# Side-chain replacements in a nanobody against a Rhodospirillum rubrum transcription activator

Target, the Rhodospirillum rubrum protein annotated "transcription activator, effector binding": MPALDVRPLPAMIFASLRHIGPYGEAGETFRKITDWAVSEGVMTPETQILGLSYDDPKTTPAEILRYDACVTLKTPVALPPGMQLMALPACSWVMMTHKGPYETMGETFTKLYAALAEHPTLVPIATGAIEIYVNDPATTAPADLITELGVAVLEGADGF

Starting nanobody (VHH): QVQLQESGGGLEQPGGSLRLSCATSGVLSGFHTVGWYRQAPGKQRELVATFINSDFPFYADFVEGRFTISRDNAKNTVYLQMNGLRPEDTAVYYCHAQLTDDYTYDSEDYWGQGTQVTVSS

A model of the two together, with the target as the first chain:
């Protein structure tokens, strides 16, 4: 089994908008939050567009799946009603790059979770799985889309 | 309904200090966010400092390390220690808390009546 890509990431703060339902239907939620971010002037070259998924679609009914569409922030700002200011602590993440259509991300997550389950010392943290959207779907062919997928972990010698 | 009551405002000289308090009728760890906003005359209300996810303190850029947010869970009270005060810190300071449904993110926002901070020019 190839070595996992484990990266330390700094603490992040982000604006978050909740989508309830099939993960593939989060596009309108991303449009809403990105329109807000543009209109409020909070977009910078360092801004990341990301998603957090909290439920396993294989075992959770699609209509109740929880997903957050997120825009990273450099500092906290006032948010409109319905948006949440969220934070993730500095920690380690197991990362895996997905190249291809968003509809096939589940295959890459399956590989990531399988590799994590066999790892002797890494323990997942219940923070949601992260999807960092590297390139713009409006200008990128589906086969060329790049998404960084990740699960936050604790490094534990004895099974933390 | 959650009640928020600010105190501790007043008049200070540049470089001075004030400590603001916000007593809440709710349990502090139950709020998704709880913290401080301010509004100067003719300006929009802006975030100063807040706890996020109940425990993570965050600060606006203009704070520049001069203010510290803290809390006493036993007293259900949030504090803002303001040091190195400048004339541009003159504003009404509001305590703000948000309760959030963990599933839907439906939320309720609560505001205090505000406490005036004035820093002489």
């Amino acid at each position: 089994m190839p070595a996992l890509d484990v990266r330390p990431l700094p603490a992040m703060i982000f604006a978050s908008l909740r989508h309830i339902g099939p993960y593939g239907e989060a596009g309108e939620t991303f449009r809403k939050i990105t329109d807000w971010a543009v209109s409020e002037g909070v977009m910078t070259p360092e801004t990341q567009i990301l998603g957090l998924s909290y439920d396993d679609p294989k075992t959770t009914p699609a209509e109740i799946l929880r997903y957050d569409a997120c825009v990273t922030l450099k500092t906290p700002v006032a948010l409109p009603p319905g948006m949440q200011l969220m934070a993730l602590p500095a920690c380690s993440w197991v990362m895996m790059t997905h190249k291809g259509p968003y509809e096939t991300m589940g295959e890459t997550f399956t590989k990531l979770y399988a590799a994590l389950a066999e790892h002797p010392t890494l323990v997942p943290i219940a923070t949601g799985a992260i999807e960092i959207y590297v390139n713009d779907p409006a200008t990128t062919a589906p086969a060329d889309l790049i998404t960084e997928l990740g699960v936050a972990v604790l490094e534990g010698a004895d099974g933390f | 309904q959650v009640q928020l009551q600010e105190s501790g405002g007043g008049l200070e000289q540049p470089g001075g200090s004030l400590r603001l308090s916000c007593a809440t009728s709710g349990v502090l760890s139950g709020f998704h966010t709880v913290g401080w906003y301010r509004q100067a005359p003719g300006k929009q209300r802006e975030l100063v400092a807040t706890f996020i996810n109940s425990d993570f303190p965050f600060y606006a850029d203009f704070v520049e390390g001069r203010f510290t947010i803290s809390r006493d869970n036993a007293k259900n009270t949030v504090y803002l220690q303001m040091n190195g005060l400048r004339p541009e810190d003159t504003a009404v300071y509001y305590c703000h808390a948000q309760l959030t449904d963990d599933y839907t993110y439906d939320s309720e926002d609560y505001w205090g009546q505000g406490t005036q901070v004035t820093v002489s020019s």

The site lay on the target's strands and adjoining loops. Binder CDR1 and CDR2 met target residues Gln84 to Pro89, with CDR2 also reaching target Ile13 and Pro76. The framework rested on target Thr75 to Ala78, while CDR3 covered a more polar patch around target Arg18, Arg66, Asp68 and Gln84.

Numbering is sequential along each chain, with no antibody scheme, and residues belong to the binder unless identified as the target's. All structures and outcomes came from computation, and none was measured experimentally. Each mutant was compared with its parent, the best design up to that point.

## 1. Phe56 to Met

With Phe56 changed to Met, recognition of the target was predicted to improve. Both side chains lay against target Ala87 and Pro89, so the contacts did not explain the gain. Flexible methionine may have fitted this small nonpolar surface better than a rigid ring. This CDR2 mutant became the parent.

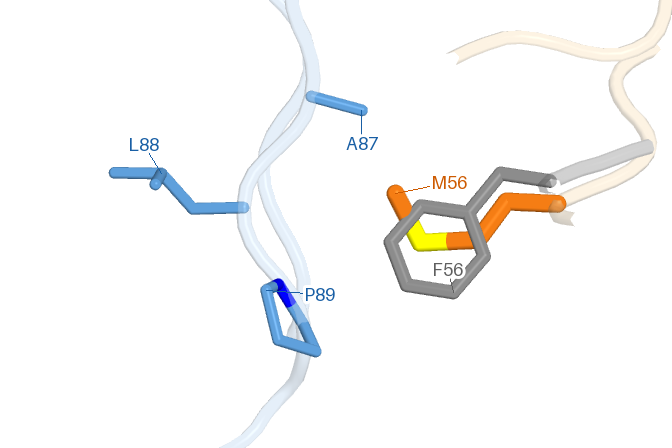
Phe56 to Met, with the old side chain in gray, the new one in orange, and target Ala87, Leu88 and Pro89 in blue. Each close-up shows one of several predicted models, with close polar atoms joined by dashes; the text follows the consensus of the predictions, so the two can differ.

## 2. Pro57 to Ala and Thr100 to Ser

In the mutant combining Pro57 to Ala and Thr100 to Ser, the modelled hold on the target was stronger. Position 57 made no lasting contact before or after. In CDR3, Thr100 had packed against and hydrogen-bonded to target Gln84, which serine only grazed. Meanwhile, Asp102 gained a salt bridge to target Arg66, and Tyr105 stopped packing against target Asp68. The new charge pair may have helped, but neither replacement could be credited alone. Both were carried forward.

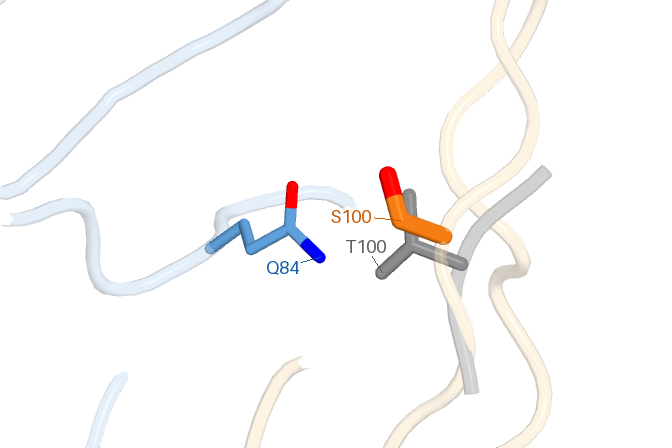
Thr100 to Ser beside target Gln84.

## 3. Phe58 to Tyr

Introduced into the parent, Phe58 to Tyr was a predicted setback for binding. This CDR2 ring kept its contacts with target Ile13, Pro76 and Ala87, but Met56 came away from target Ala87 and Pro89. The added hydroxyl may have suited the nonpolar patch poorly and shifted the loop. The parent was kept.

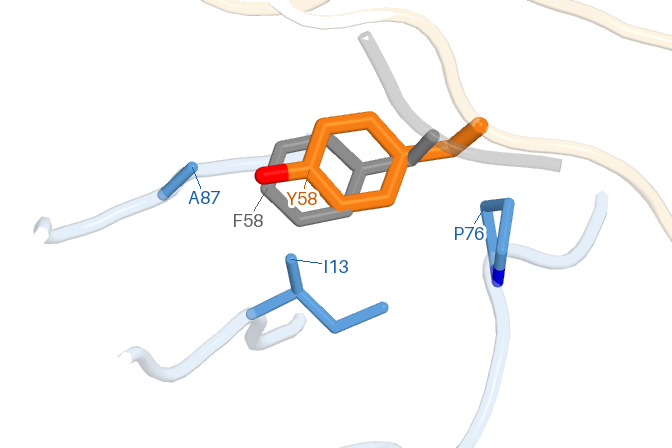
Phe58 to Tyr among target Ile13, Pro76 and Ala87.

## 4. Asn53 to Met and Tyr103 to Leu

Under Asn53 to Met and Tyr103 to Leu, the computed affinity fell sharply. Position 53 traded a hydrogen bond to the backbone of target Ala87 for packing against target Met86. Tyr103 had rested on target Ile64 and Arg66, whereas the shorter leucine only brushed target Ile20 and Arg66. Either the missing bond or the missing ring could have been responsible, and neither replacement was retained.

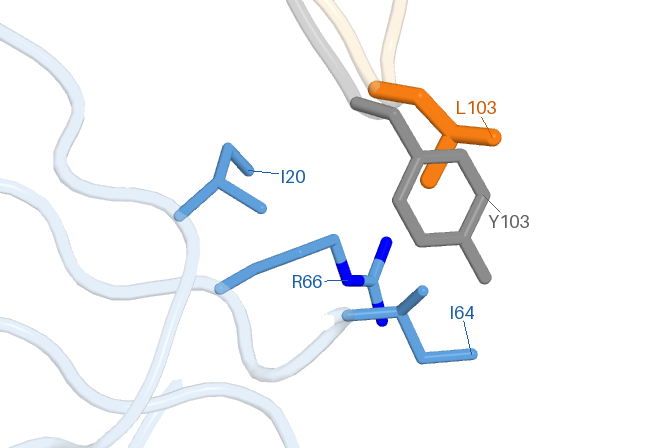
Tyr103 to Leu with target Ile20, Ile64 and Arg66.

## 5. Phe58 to Pro

The sequence containing Phe58 to Pro was predicted to bind far more loosely. Phenylalanine had spanned target Ile13, Pro76 and Ala87, while proline kept no stable contact. It probably lacked the reach to cover this patch, and its constrained backbone may also have distorted CDR2. The parent stood.

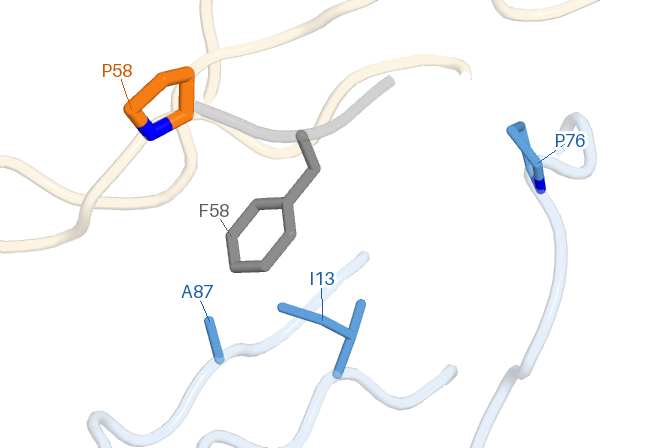
Phe58 to Pro facing target Ile13, Pro76 and Ala87.

## 6. Gln98 to His and Asp102 to Asn

With Gln98 to His and Asp102 to Asn, recognition was expected to continue essentially unaltered. Histidine hydrogen-bonded to target Gln84, which glutamine had only skimmed. Uncharged Asn102 lost the salt bridge to target Arg66 but kept its backbone hydrogen bond to target Arg18. The backbone of Tyr103 gained a bond to that same arginine, and Asp61 left target Thr75. These gains and losses may have cancelled, and the parent was unchanged.

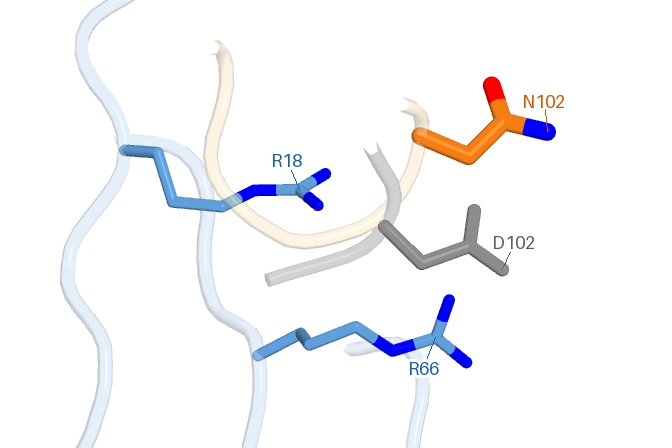
Asp102 to Asn near target Arg18 and Arg66.

## 7. Ile52 to His and Tyr105 to Asp

In the mutant carrying Ile52 to His and Tyr105 to Asp, the predicted hold was much weaker. Ile52 had covered target Leu85, Met86 and Ala87. Tyr105 had hydrogen-bonded to target Ser16 and lain against target Leu17, Arg18 and Gln84. The mutant could not be placed reliably, so its contacts were unknown. Putting more polar side chains at two packing positions plausibly undermined the interface, though their effects could not be separated. Both were discarded.

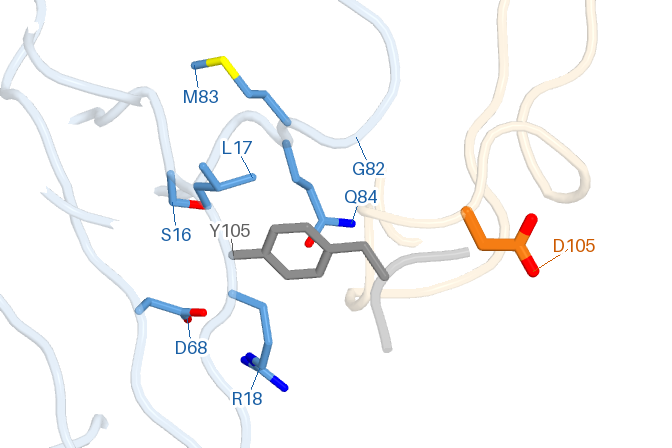
Tyr105 to Asp, with the mutant overlaid on the parent's pose, among target residues including Ser16, Leu17, Arg18 and Gln84.

## 8. Phe58 to Ile and Tyr59 to Phe

Introduced together, Phe58 to Ile and Tyr59 to Phe were a large setback for modelled binding. Ile58 reached target Ile13 and Pro76 but no longer target Ala87, and position 59 stayed marginal. Framework Leu47 lost target Val77, while Gln98 gained a hydrogen bond to the backbone of target Met83. Incomplete coverage by the smaller Ile58 seemed a likely cause, although this pair could not establish it. The parent was retained.

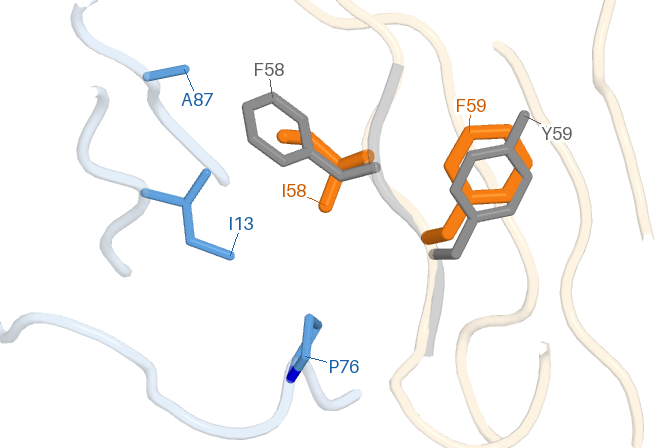
Phe58 to Ile and Tyr59 to Phe with target Ile13, Pro76 and Ala87.

## 9. Asn53 to Tyr and Phe58 to Trp

Under Asn53 to Tyr and Phe58 to Trp, the predicted affinity dropped steeply. Tyr53 leaned on target Met86 and Ala87 but lacked asparagine's hydrogen bond to the target backbone. Trp58 left target Pro76 and Ala87 and lay over target Ala11, Met12 and Ile13, suggesting that it was too bulky for the original position. Either change could have been costly, and neither was kept.

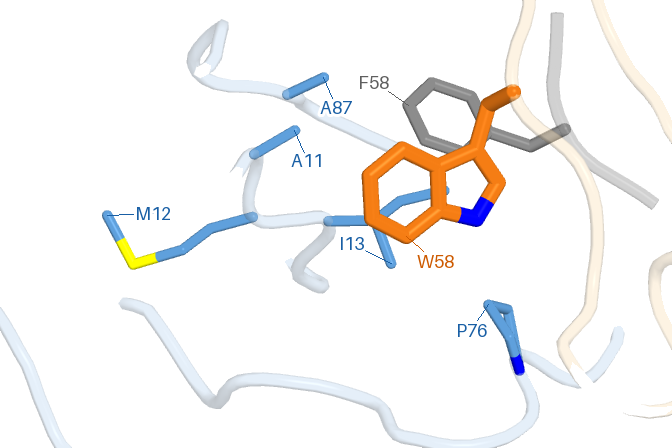
Phe58 to Trp with target Ala11, Met12, Ile13, Pro76 and Ala87.

## 10. Tyr59 to Ser

The sequence containing Tyr59 to Ser was computed to bind about as tightly as the parent. Both residues made only glancing contact with target Thr75 and Pro76, so the ring apparently contributed little. The parent kept Tyr59.

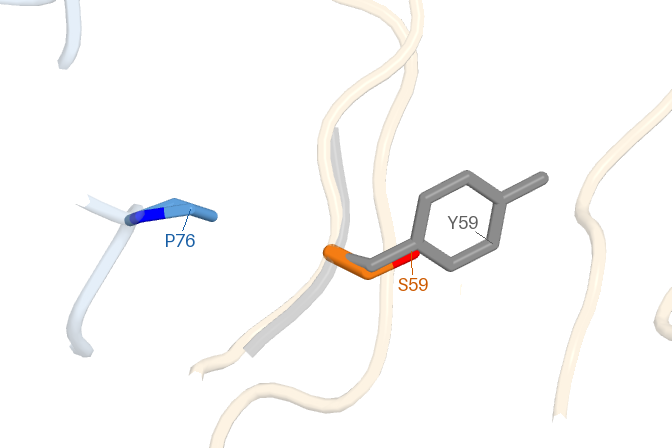
Tyr59 to Ser beside target Pro76.

## 11. Ile52 to Leu

With Ile52 changed to Leu, recognition was predicted to deteriorate greatly. Leucine still met target Leu85 and Ala87 but lost target Met86. Because the two side chains are equal in size and similarly hydrophobic, the result suggested that this strand preferred isoleucine's shape, with its branch next to the backbone. The replacement was dropped.

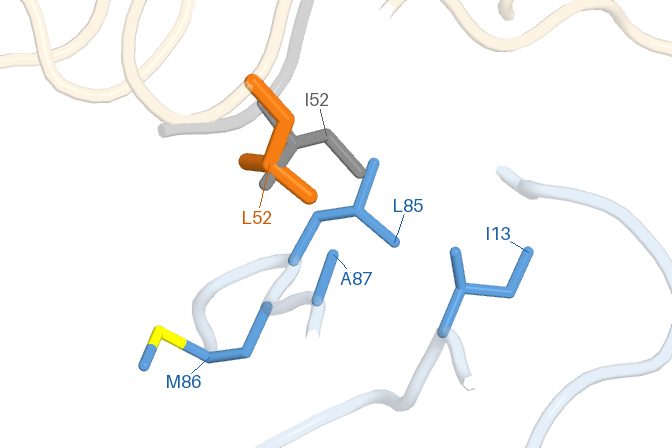
Ile52 to Leu against target Ile13, Leu85, Met86 and Ala87.

## 12. Ser100 to Leu

In the Ser100 to Leu mutant, the modelled hold on the target was stronger. Leucine packed against target Gln84, which serine had scarcely reached. Tyr103 gained hydrogen bonds from its own backbone to target Arg18 and to the backbone of target Ile64, and Tyr105 gained one to target Arg18. His32 lost its packing against target Gln84, and Asp102 its salt bridge to target Arg66. The larger side chain may have settled CDR3 into a better arrangement for hydrogen bonding. This mutant became the parent.

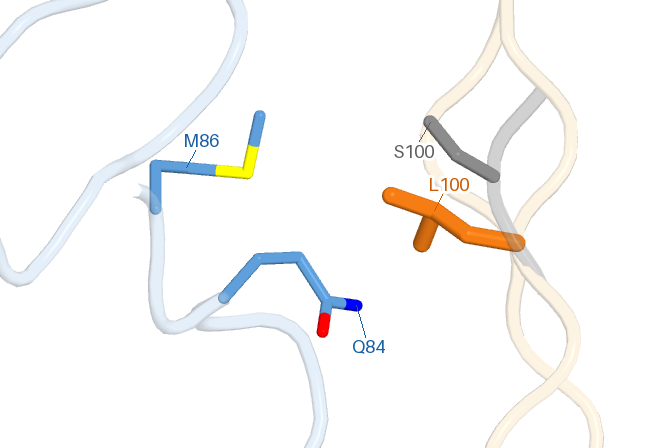
Ser100 to Leu beside target Gln84 and Met86.

## 13. Tyr59 to Phe

Introduced alone, Tyr59 to Phe was roughly neutral for predicted binding. With or without its hydroxyl, the ring only grazed target Thr75 and Pro76. Although the parent had since changed, this pointed to Ile58 as the main liability in mutant 8. The replacement was not adopted.

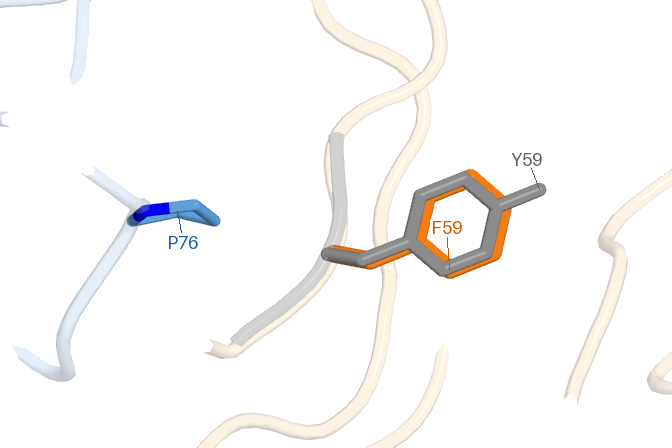
Tyr59 to Phe beside target Pro76.

## 14. Leu100 to Gly

Under Leu100 to Gly, the computed affinity moved downward. Packing against target Gln84 disappeared at this position. Tyr103 lost its contact with target Ile20 and its bond to the backbone of target Ile64, and Tyr105 lost its bond to target Arg18. This supported the inference that leucine braced the loop in a way flexible glycine could not. Leu100 stayed.

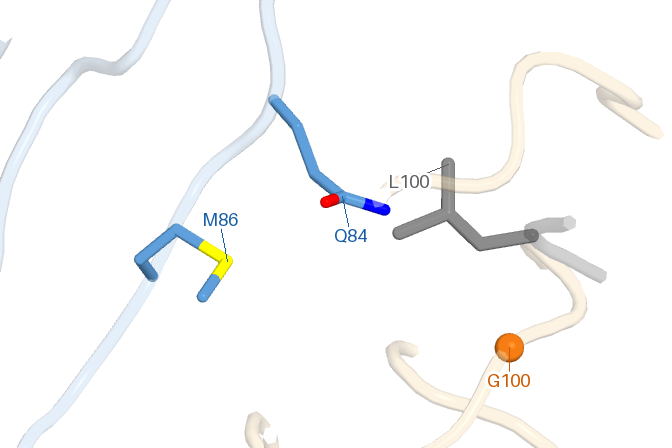
Leu100 to Gly near target Gln84 and Met86.

## 15. Asp102 to Glu

The sequence containing Asp102 to Glu was predicted to bind with essentially unchanged tightness. Both residues hydrogen-bonded to target Arg18 through their own backbone, which probably made side-chain length unimportant. The parent was kept.

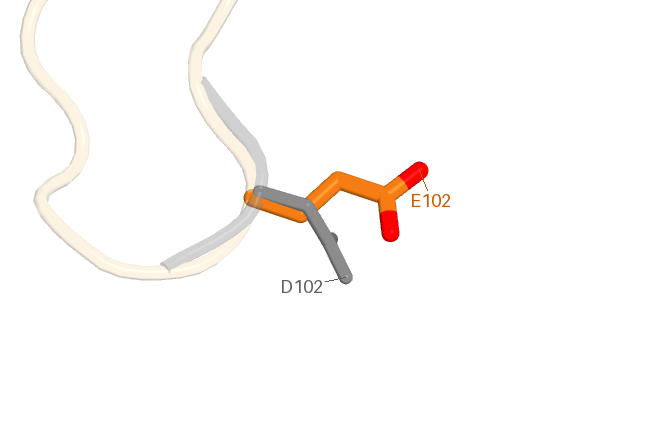
Asp102 to Glu, with no target residue near enough to be drawn.

## The final design and what the predictions favored

The best design was mutant 12: QVQLQESGGGLEQPGGSLRLSCATSGVLSGFHTVGWYRQAPGKQRELVATFINSDMAFYADFVEGRFTISRDNAKNTVYLQMNGLRPEDTAVYYCHAQLLDDYTYDSEDYWGQGTQVTVSS

It carried Phe56 to Met, Pro57 to Ala and Thr100 to Leu, the last by way of serine. Its interface was modelled with confidence, and its predicted binding was far better than that of the starting nanobody.

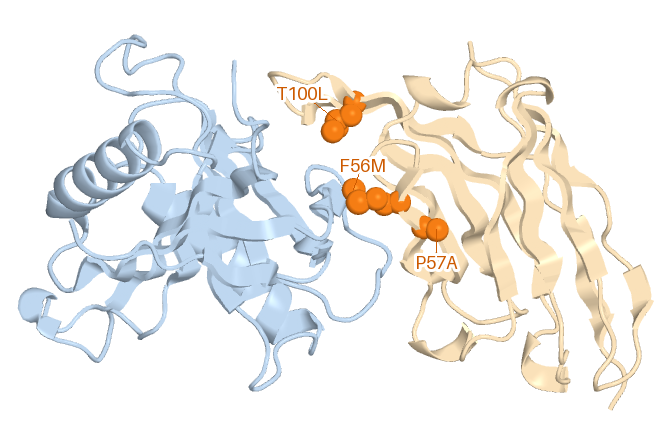
The final complex, with the target in pale blue, the binder in pale orange, and the side chains that differ from the start as orange spheres.

The predictions favored a close nonpolar fit in CDR2: isoleucine at 52 on target Leu85 to Ala87, phenylalanine at 58 across target Ile13, Pro76 and Ala87, and methionine at 56 on target Ala87 to Pro89. In CDR3, they favored leucine over serine or glycine at 100, against target Gln84. They also supported keeping Asn53 for its bond to the target backbone, and Tyr103 and Tyr105 for packing and hydrogen bonding around target Arg18, although these three were changed only in double mutants.

Positions 59 and 102 tolerated the replacements tried, and the salt bridge to target Arg66 appeared dispensable. The changes to avoid were smaller, bulkier or more polar residues at 58, altered branching at 52, and removal of the side chain at 100.